The target is a bacterial formylmethanofuran dehydrogenase subunit E domain-containing protein.

Target sequence: MRDPLAELLGALEPGGTFRYTYEDAVKLSGHSCPTVAGAYLMTAVALRALYPDGVGVRGEVEVAMGGPPDDGGTGPMAQVIALLTGAAPQTGFGGLMGKFRRKDLLTFDPALRGRVRFRRVDTGAAVEVTYSPASVPPAPEMSPLMVAVLGGRATAEEQRRFGALWQARVRDILTGDPARVVQVARAA

Starting nanobody, numbered sequentially along the chain: QGQLVESGGGLVQPGGSLRLSCADAGDLSLSLLLAWYRQAPGKERELVARINFLDITVYADFVKGRFTISRDNAKSTLYLQMNSLKPEDTAMYYCARKGLLSKNRGGFDYWGQGTRVTVSA

The two are predicted to dock like this:
Amino acid sequence: MRDPLAELLGALEPGGTFRYTYEDAVKLSGHSCPTVAGAYLMTAVALRALYPDGVGVRGEVEVAMGGPPDDGGTGPMAQVIALLTGAAPQTGFGGLMGKFRRKDLLTFDPALRGRVRFRRVDTGAAVEVTYSPASVPPAPEMSPLMVAVLGGRATAEEQRRFGALWQARVRDILTGDPARVVQVARAA
Amino acid sequence: QGQLVESGGGLVQPGGSLRLSCADAGDLSLSLLLAWYRQAPGKERELVARINFLDITVYADFVKGRFTISRDNAKSTLYLQMNSLKPEDTAMYYCARKGLLSKNRGGFDYWGQGTRVTVSA
Repeated sequence: MRDPLAELLGALEPGGTFRYTYEDAVKLSGHSCPTVAGAYLMTAVALRALYPDGVGVRGEVEVAMGGPPDDGGTGPMAQVIALLTGAAPQTGFGGLMGKFRRKDLLTFDPALRGRVRFRRVDTGAAVEVTYSPASVPPAPEMSPLMVAVLGGRATAEEQRRFGALWQARVRDILTGDPARVVQVARAA
Repeated sequence: QGQLVESGGGLVQPGGSLRLSCADAGDLSLSLLLAWYRQAPGKERELVARINFLDITVYADFVKGRFTISRDNAKSTLYLQMNSLKPEDTAMYYCARKGLLSKNRGGFDYWGQGTRVTVSA
């Protein structure tokens, strides 16, 4: 991603880019899970669709989350999307003399019914992305293992197996056919 | 979306190498998923390797590190480097593509016509 504010303030050379990986999203969130993986995939697909001929530009994309900030995974997803796009909620950078604003580029709109809308500020081009992690279900053993682990009665082996199965699902989401879990549509 | 055209197949001795190419008239960078499949006579088509839009690769177990999938976005070309070829690798090899905006959840939108690989003693 290019970042004009980072170029202005000397954090990037002119024409330089930030490279964000899934590991950066994990570091931001403090966990690797289907919610963090979904936020990463949705953003990557949206930026590829919005910037087909080039590199995306941080701070020049507006994002609308399809649910309230305290609903399920919406808040954690919004944090990852903000990292990747530079689209911040009301807590973001206010800009410099009316330029380079980050705040209020990410909003919450329950009318989108769980979809996430990404829109280029410069062109008005937009896509809506849906994430369906249920298409990559957890292993059958996850329910009883989770109960044992959270209840404090899991063996060391059960703890390791829980973590391994958890990360295996995340890996399947990230390495699989993206159409299994994400759908992209042009917004009118 | 252009047609997918494979090339680079042929006859090779066991232990030899081939590099398959799959050209797309469109832009391969606008793909969710790219793959190589193969089909031996009398067998079902099977996955050999795939690469998603994040450049994450997956290989079938029978590959055992012998093949490498890659792409060159500047040339709009998908590759399969095949080393240490065995007679069991004899098949028609097909490339497949799923577009970025595809509604297809389980399959591929475009398939090539295939290129034949024959590994004979």

All structures and binding changes described here are computational predictions, not experimental observations.

The first round changes the nanobody's leucine 54, in CDR2, to methionine, and predicted affinity is essentially unchanged. Leucine rests against the target's Tyr40, whereas methionine leans on neighbouring Leu41. Elsewhere, binder Ser29 and Arg105 gain hydrogen bonds to the target backbone, with no net benefit. This helical patch seems to accept either hydrophobic side chain. The starting design remains the reference, the best so far.

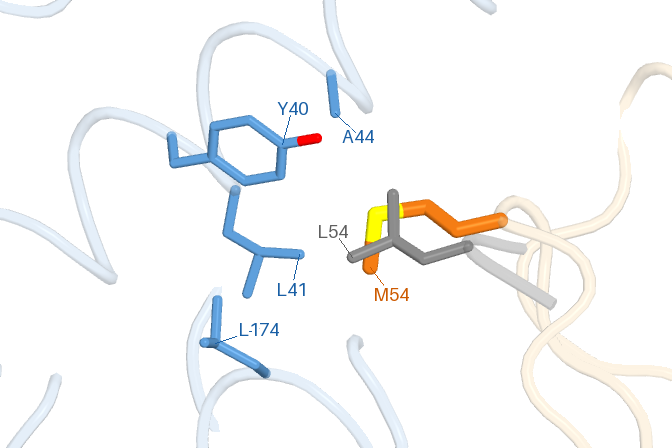
Leucine 54 to methionine, with the old side chain gray, the new one orange, and target Tyr40, Leu41, Ala44 and Leu174 blue. These views use one predicted model apiece and draw its polar contacts as dashes; the discussion ignores those that don't recur across predictions.

Leucine 101 to phenylalanine, in CDR3, is predicted to strengthen binding. The leucine contacts only target Val184, while the ring keeps that contact and reaches Ala49, Val127, Ala185 and Arg186. A broad aromatic face probably covers this largely nonpolar surface, formed mostly by strands, more completely. This variant becomes the reference.

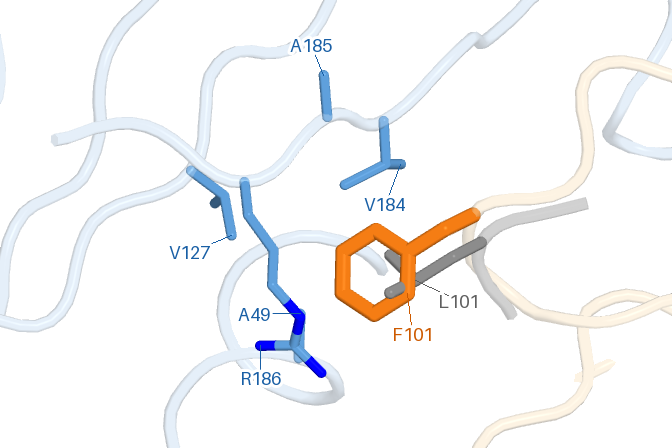
Leucine 101 to phenylalanine, with target Ala49, Val127, Val184, Ala185 and Arg186.

With lysine 98 to aspartate, also in CDR3, predicted affinity decreases sharply. The lysine forms a salt bridge with target Asp177 and lies against Ala179. The variant cannot be placed reliably on the target, plausibly because an attractive charge pair has become a repulsive one. Lys98 stays.

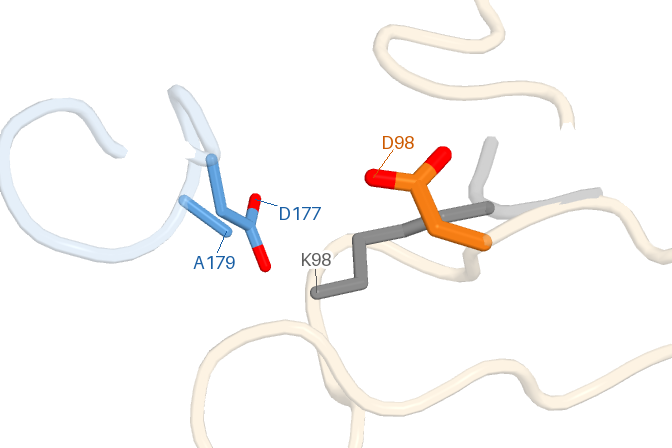
Lysine 98 to aspartate, overlaid on the reference pose beside target Asp177 and Ala179.

Round four changes asparagine 52 to leucine in CDR2, and the predicted effect is strongly negative. Contact shifts from target Pro178 to Gly176, and binder Leu33 loses its hold on target Asp177. In the starting model the asparagine also hydrogen-bonds to the backbone of target Leu174, so a small polar amide may suit this spot in a way leucine cannot. The substitution is dropped.

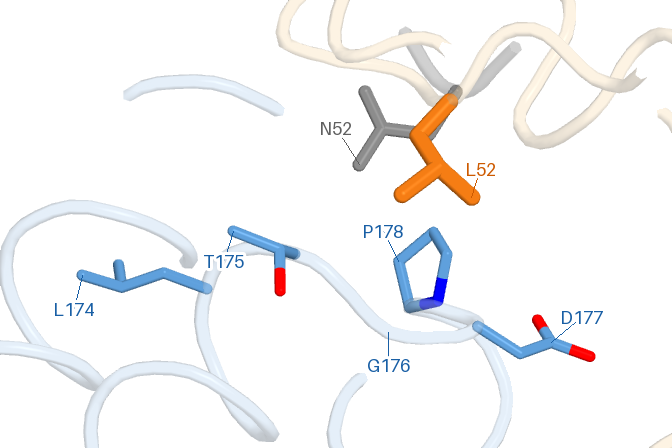
Asparagine 52 to leucine, with the target stretch from Leu174 to Pro178.

Valine 58 to threonine, further along CDR2, leaves predicted binding about where it was. Both side chains only graze target Thr175, so exchanging a methyl for a hydroxyl at this edge apparently matters little. The reference keeps valine.

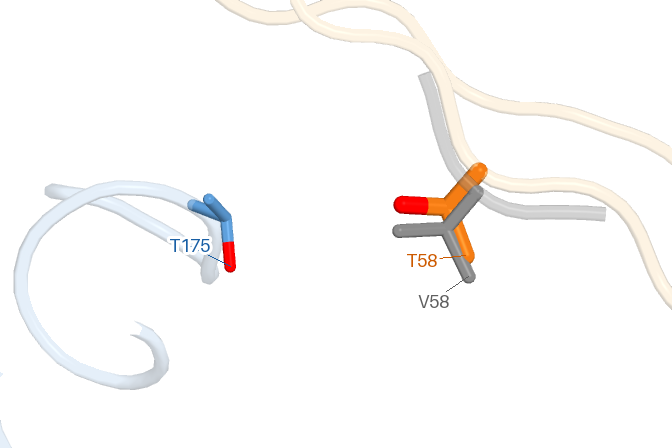
Valine 58 to threonine, near target Thr175.

Next comes leucine 54 to lysine, and the variant is predicted to bind far more weakly. In the reference, this CDR2 leucine sits loosely among target Tyr40, Leu41, Ala44 and Leu174; with lysine, no dependable arrangement of the complex emerges. Since methionine is tolerated, the likely problem is a charge in hydrophobic surroundings, more than a long, flexible chain. Leu54 is retained.

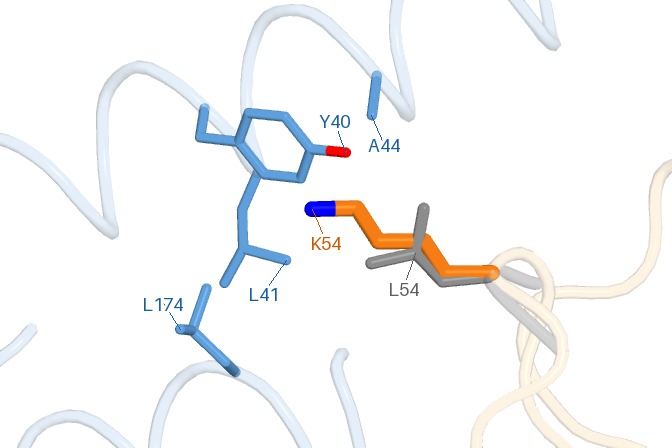
Leucine 54 to lysine, superimposed on the reference pose with target Tyr40, Leu41, Ala44 and Leu174.

In round seven, leucine 30 to glutamine in CDR1 increases predicted affinity. Where leucine leans on target Pro52, glutamine makes a hydrogen bond to the backbone of target Arg48. Carbonyls near the end of a helix often have spare hydrogen-bonding capacity, which could explain why an amide suits this position. Gln30 joins Phe101 in the reference.

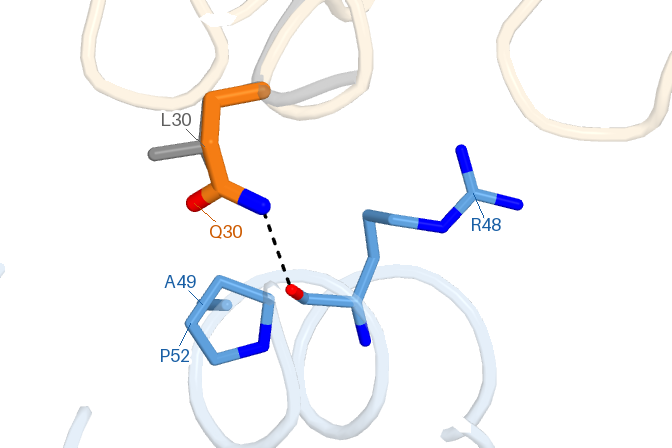
Leucine 30 to glutamine, with target Arg48, Ala49 and Pro52.

Leucine 100 to glutamate, in CDR3, is predicted to weaken binding greatly. The leucine lies along a target helix, against Val45, Arg48 and Ala49, and the variant has no trustworthy binding geometry. Although Arg48 might look like a partner for glutamate, the surface here is largely nonpolar, and stripping water from a carboxylate probably costs too much. The reference is unchanged.

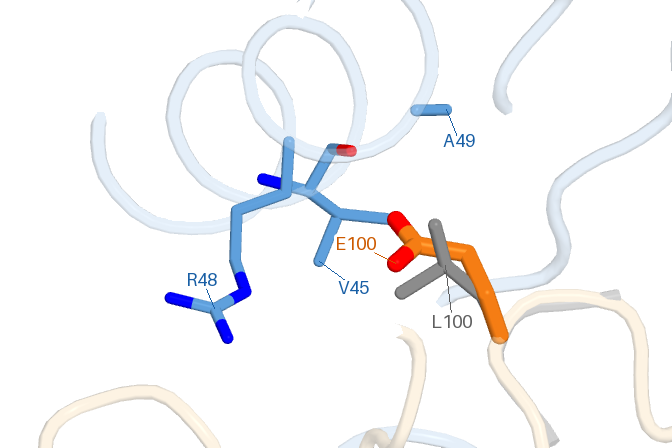
Leucine 100 to glutamate, with target Val45, Arg48 and Ala49.

Back in CDR2, asparagine 52 to tryptophan has a large negative predicted effect. Beyond the asparagine's contact with target Pro178, the indole spreads over Thr175, Gly176 and Asp177 and hydrogen-bonds to the Gly176 backbone. CDR1 also gains contacts with target Pro52. However, binder Phe53 loses target Leu41, and binder Leu54 loses target Tyr40. The bulky ring may be levering its neighbours off the helix, at a cost the added contacts do not repay. Asn52 stays.

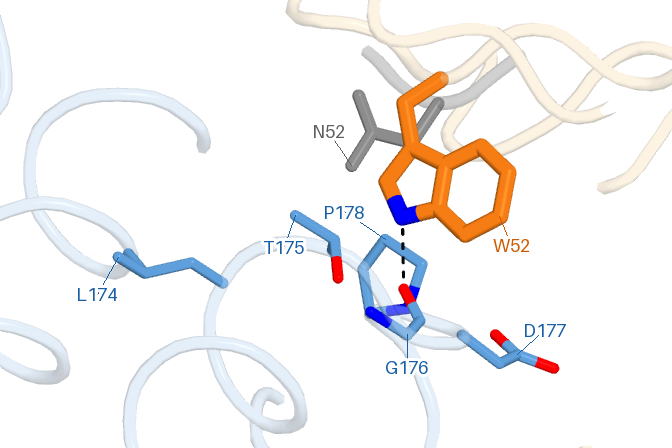
Asparagine 52 to tryptophan, alongside target Leu174 through Pro178.

Round ten, arginine 50 to leucine in CDR2, is predicted to be roughly neutral. In this reference the arginine only skims target Thr175, Gly176 and Asp177, and leucine just brushes Gly176. Binder Gln30 picks up contact with target Pro52, and binder Asn52 a hydrogen bond to the target's Gly176 backbone. The arginine's charge appears dispensable, but the substitution is not carried forward.

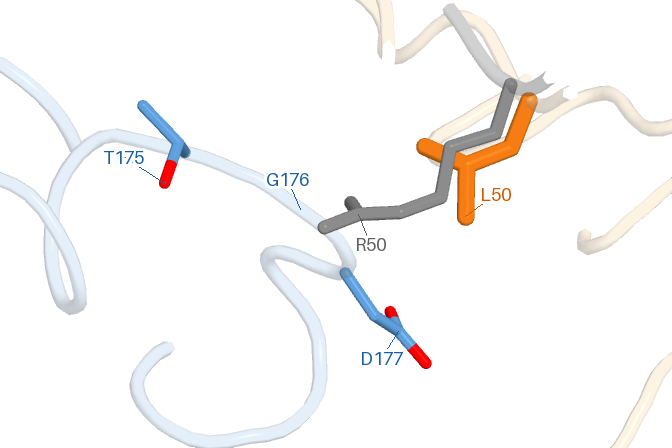
Arginine 50 to leucine, with target Thr175, Gly176 and Asp177.

With phenylalanine 53 to isoleucine, again in CDR2, the nanobody is predicted to bind much more tightly. The phenylalanine touches target Leu41, Ala44, Val45 and Pro178, and its backbone hydrogen-bonds to Arg48. Isoleucine settles against just Val45 and Arg48, but its neighbours gain: binder Leu32 meets target Val45, binder Leu54 meets target Leu41, and binder Asn52 hydrogen-bonds to the target's Gly176 backbone. A close approach between like charges, binder Asp27 and target Asp53, also disappears. The smaller side chain probably lets the surrounding loops seat better. This variant is the new reference.

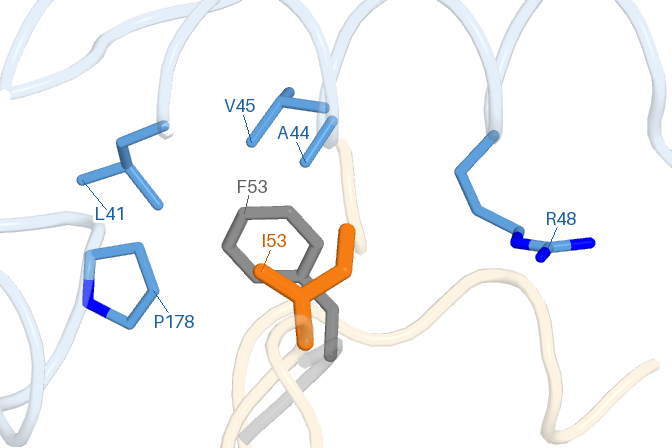
Phenylalanine 53 to isoleucine, with target Leu41, Ala44, Val45, Arg48 and Pro178.

Changing leucine 100 to tyrosine in CDR3 decreases predicted affinity steeply. Both residues contact target Arg48 and Ala49, so the contacts do not explain the loss. Together with the glutamate result, it suggests a preference for a moderately sized aliphatic group, and leucine is kept.

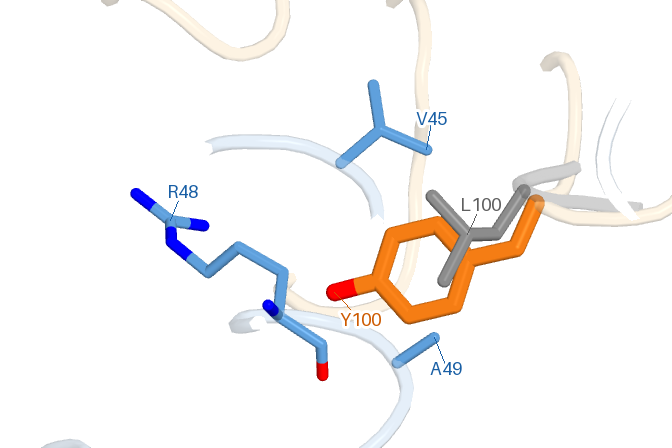
Leucine 100 to tyrosine, with target Val45, Arg48 and Ala49.

Glycine 106 to glutamate, later in CDR3, makes no appreciable difference to predicted binding. Neither residue has a persistent contact with the target, so the added charge presumably stays in solvent. The reference keeps glycine.

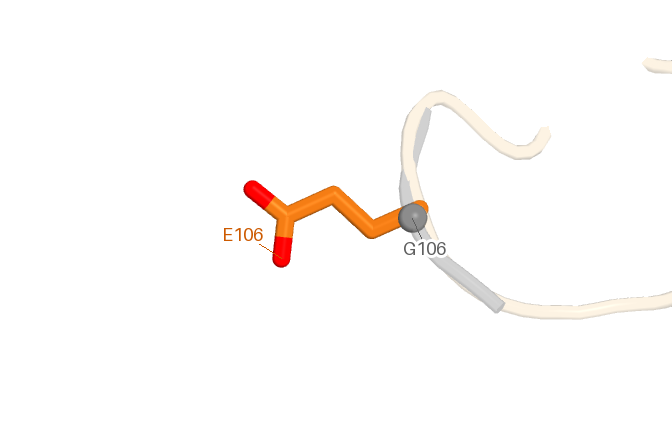
Glycine 106 to glutamate, with no target residue near enough to draw.

Round fourteen changes lysine 98 to leucine, and the predicted effect is negative. The salt bridge from CDR3 to target Asp177 is gone, and leucine scarcely reaches Asp177 or Ala179. Binder Arg50 gains a hydrogen bond to the target's Gly176 backbone, but binder Asp27 again approaches target Asp53. The lost charge pair is the simplest explanation, and the substitution is set aside.

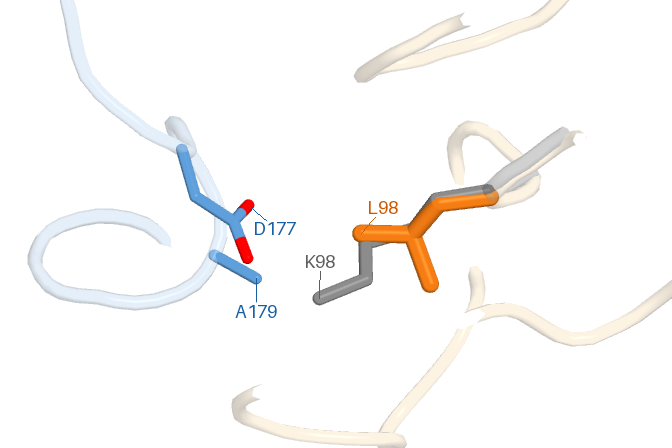
Lysine 98 to leucine, with target Asp177 and Ala179.

At the same position, lysine 98 to phenylalanine is predicted to weaken binding severely. The lysine's contacts with target Asp177 and Ala179 give way to a complex too uncertain to interpret. Acidic, aliphatic and aromatic replacements all fall short, which points to a need for the positive charge. Lys98 remains.

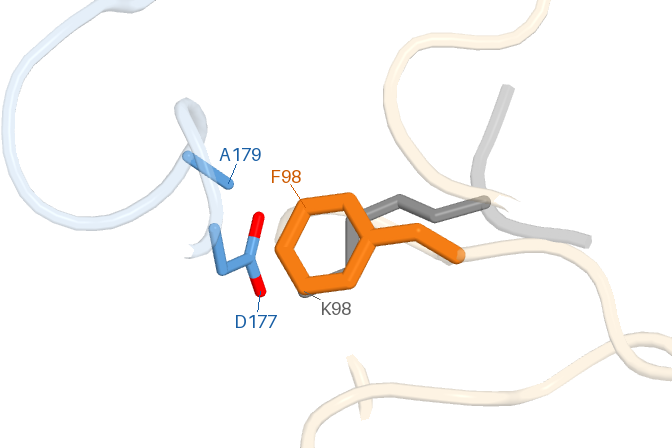
Lysine 98 to phenylalanine, placed on the reference pose next to target Asp177 and Ala179.

For isoleucine 56 to tyrosine, in CDR2, predicted affinity decreases. Either side chain sits against target Leu174 and Thr175, so the local contacts offer no clear reason. Binder Asp27 does move close to target Asp53 again, which may reflect less favorable seating. Ile56 is kept.

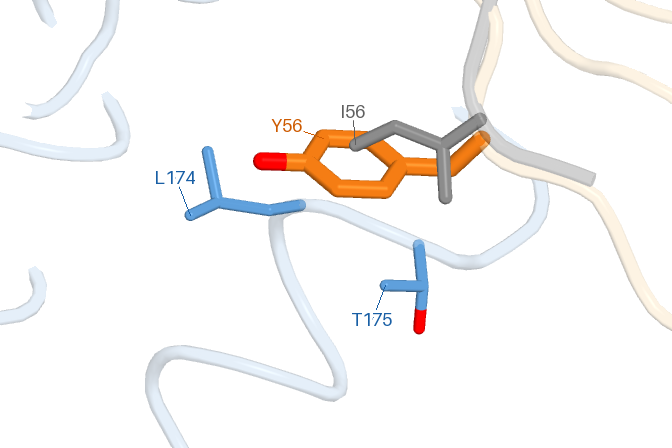
Isoleucine 56 to tyrosine, with target Leu174 and Thr175.

The best design overall combines leucine 30 to glutamine, phenylalanine 53 to isoleucine and leucine 101 to phenylalanine. It is predicted to bind much more tightly than the starting nanobody, and its interface is modelled with confidence.

Final sequence: QGQLVESGGGLVQPGGSLRLSCADAGDLSQSLLLAWYRQAPGKERELVARINILDITVYADFVKGRFTISRDNAKSTLYLQMNSLKPEDTAMYYCARKGLFSKNRGGFDYWGQGTRVTVSA

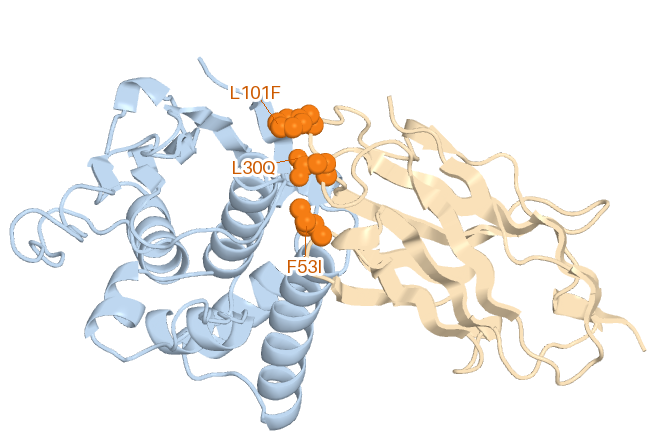
The final complex, with the target pale blue, the nanobody pale orange, and side chains that differ from the start as orange spheres.

Against this target, the predictions favor well-sized hydrophobic side chains supported by a few polar anchors. Along the target helix from Tyr40 to Ala49, that means isoleucine at binder position 53, leucine or methionine at 54 and leucine at 100, with binder Leu32 alongside. The target strands around Val127 and Val184 favor a phenylalanine at 101, while target Leu174 and Thr175 are better served by isoleucine than tyrosine at 56. The binder's preferred anchors are Lys98, paired with target Asp177, and the amides of Gln30 and Asn52, which hydrogen-bond to the target backbone.

The predictions argue against charges at binder positions 54 and 100, removing the positive charge at 98, a hydrophobic replacement at 52, and aromatic rings at 52, 53, 56 or 100, even when a ring touches more of the target. The substitutions tried at the peripheral positions 50, 58 and 106 make little predicted difference.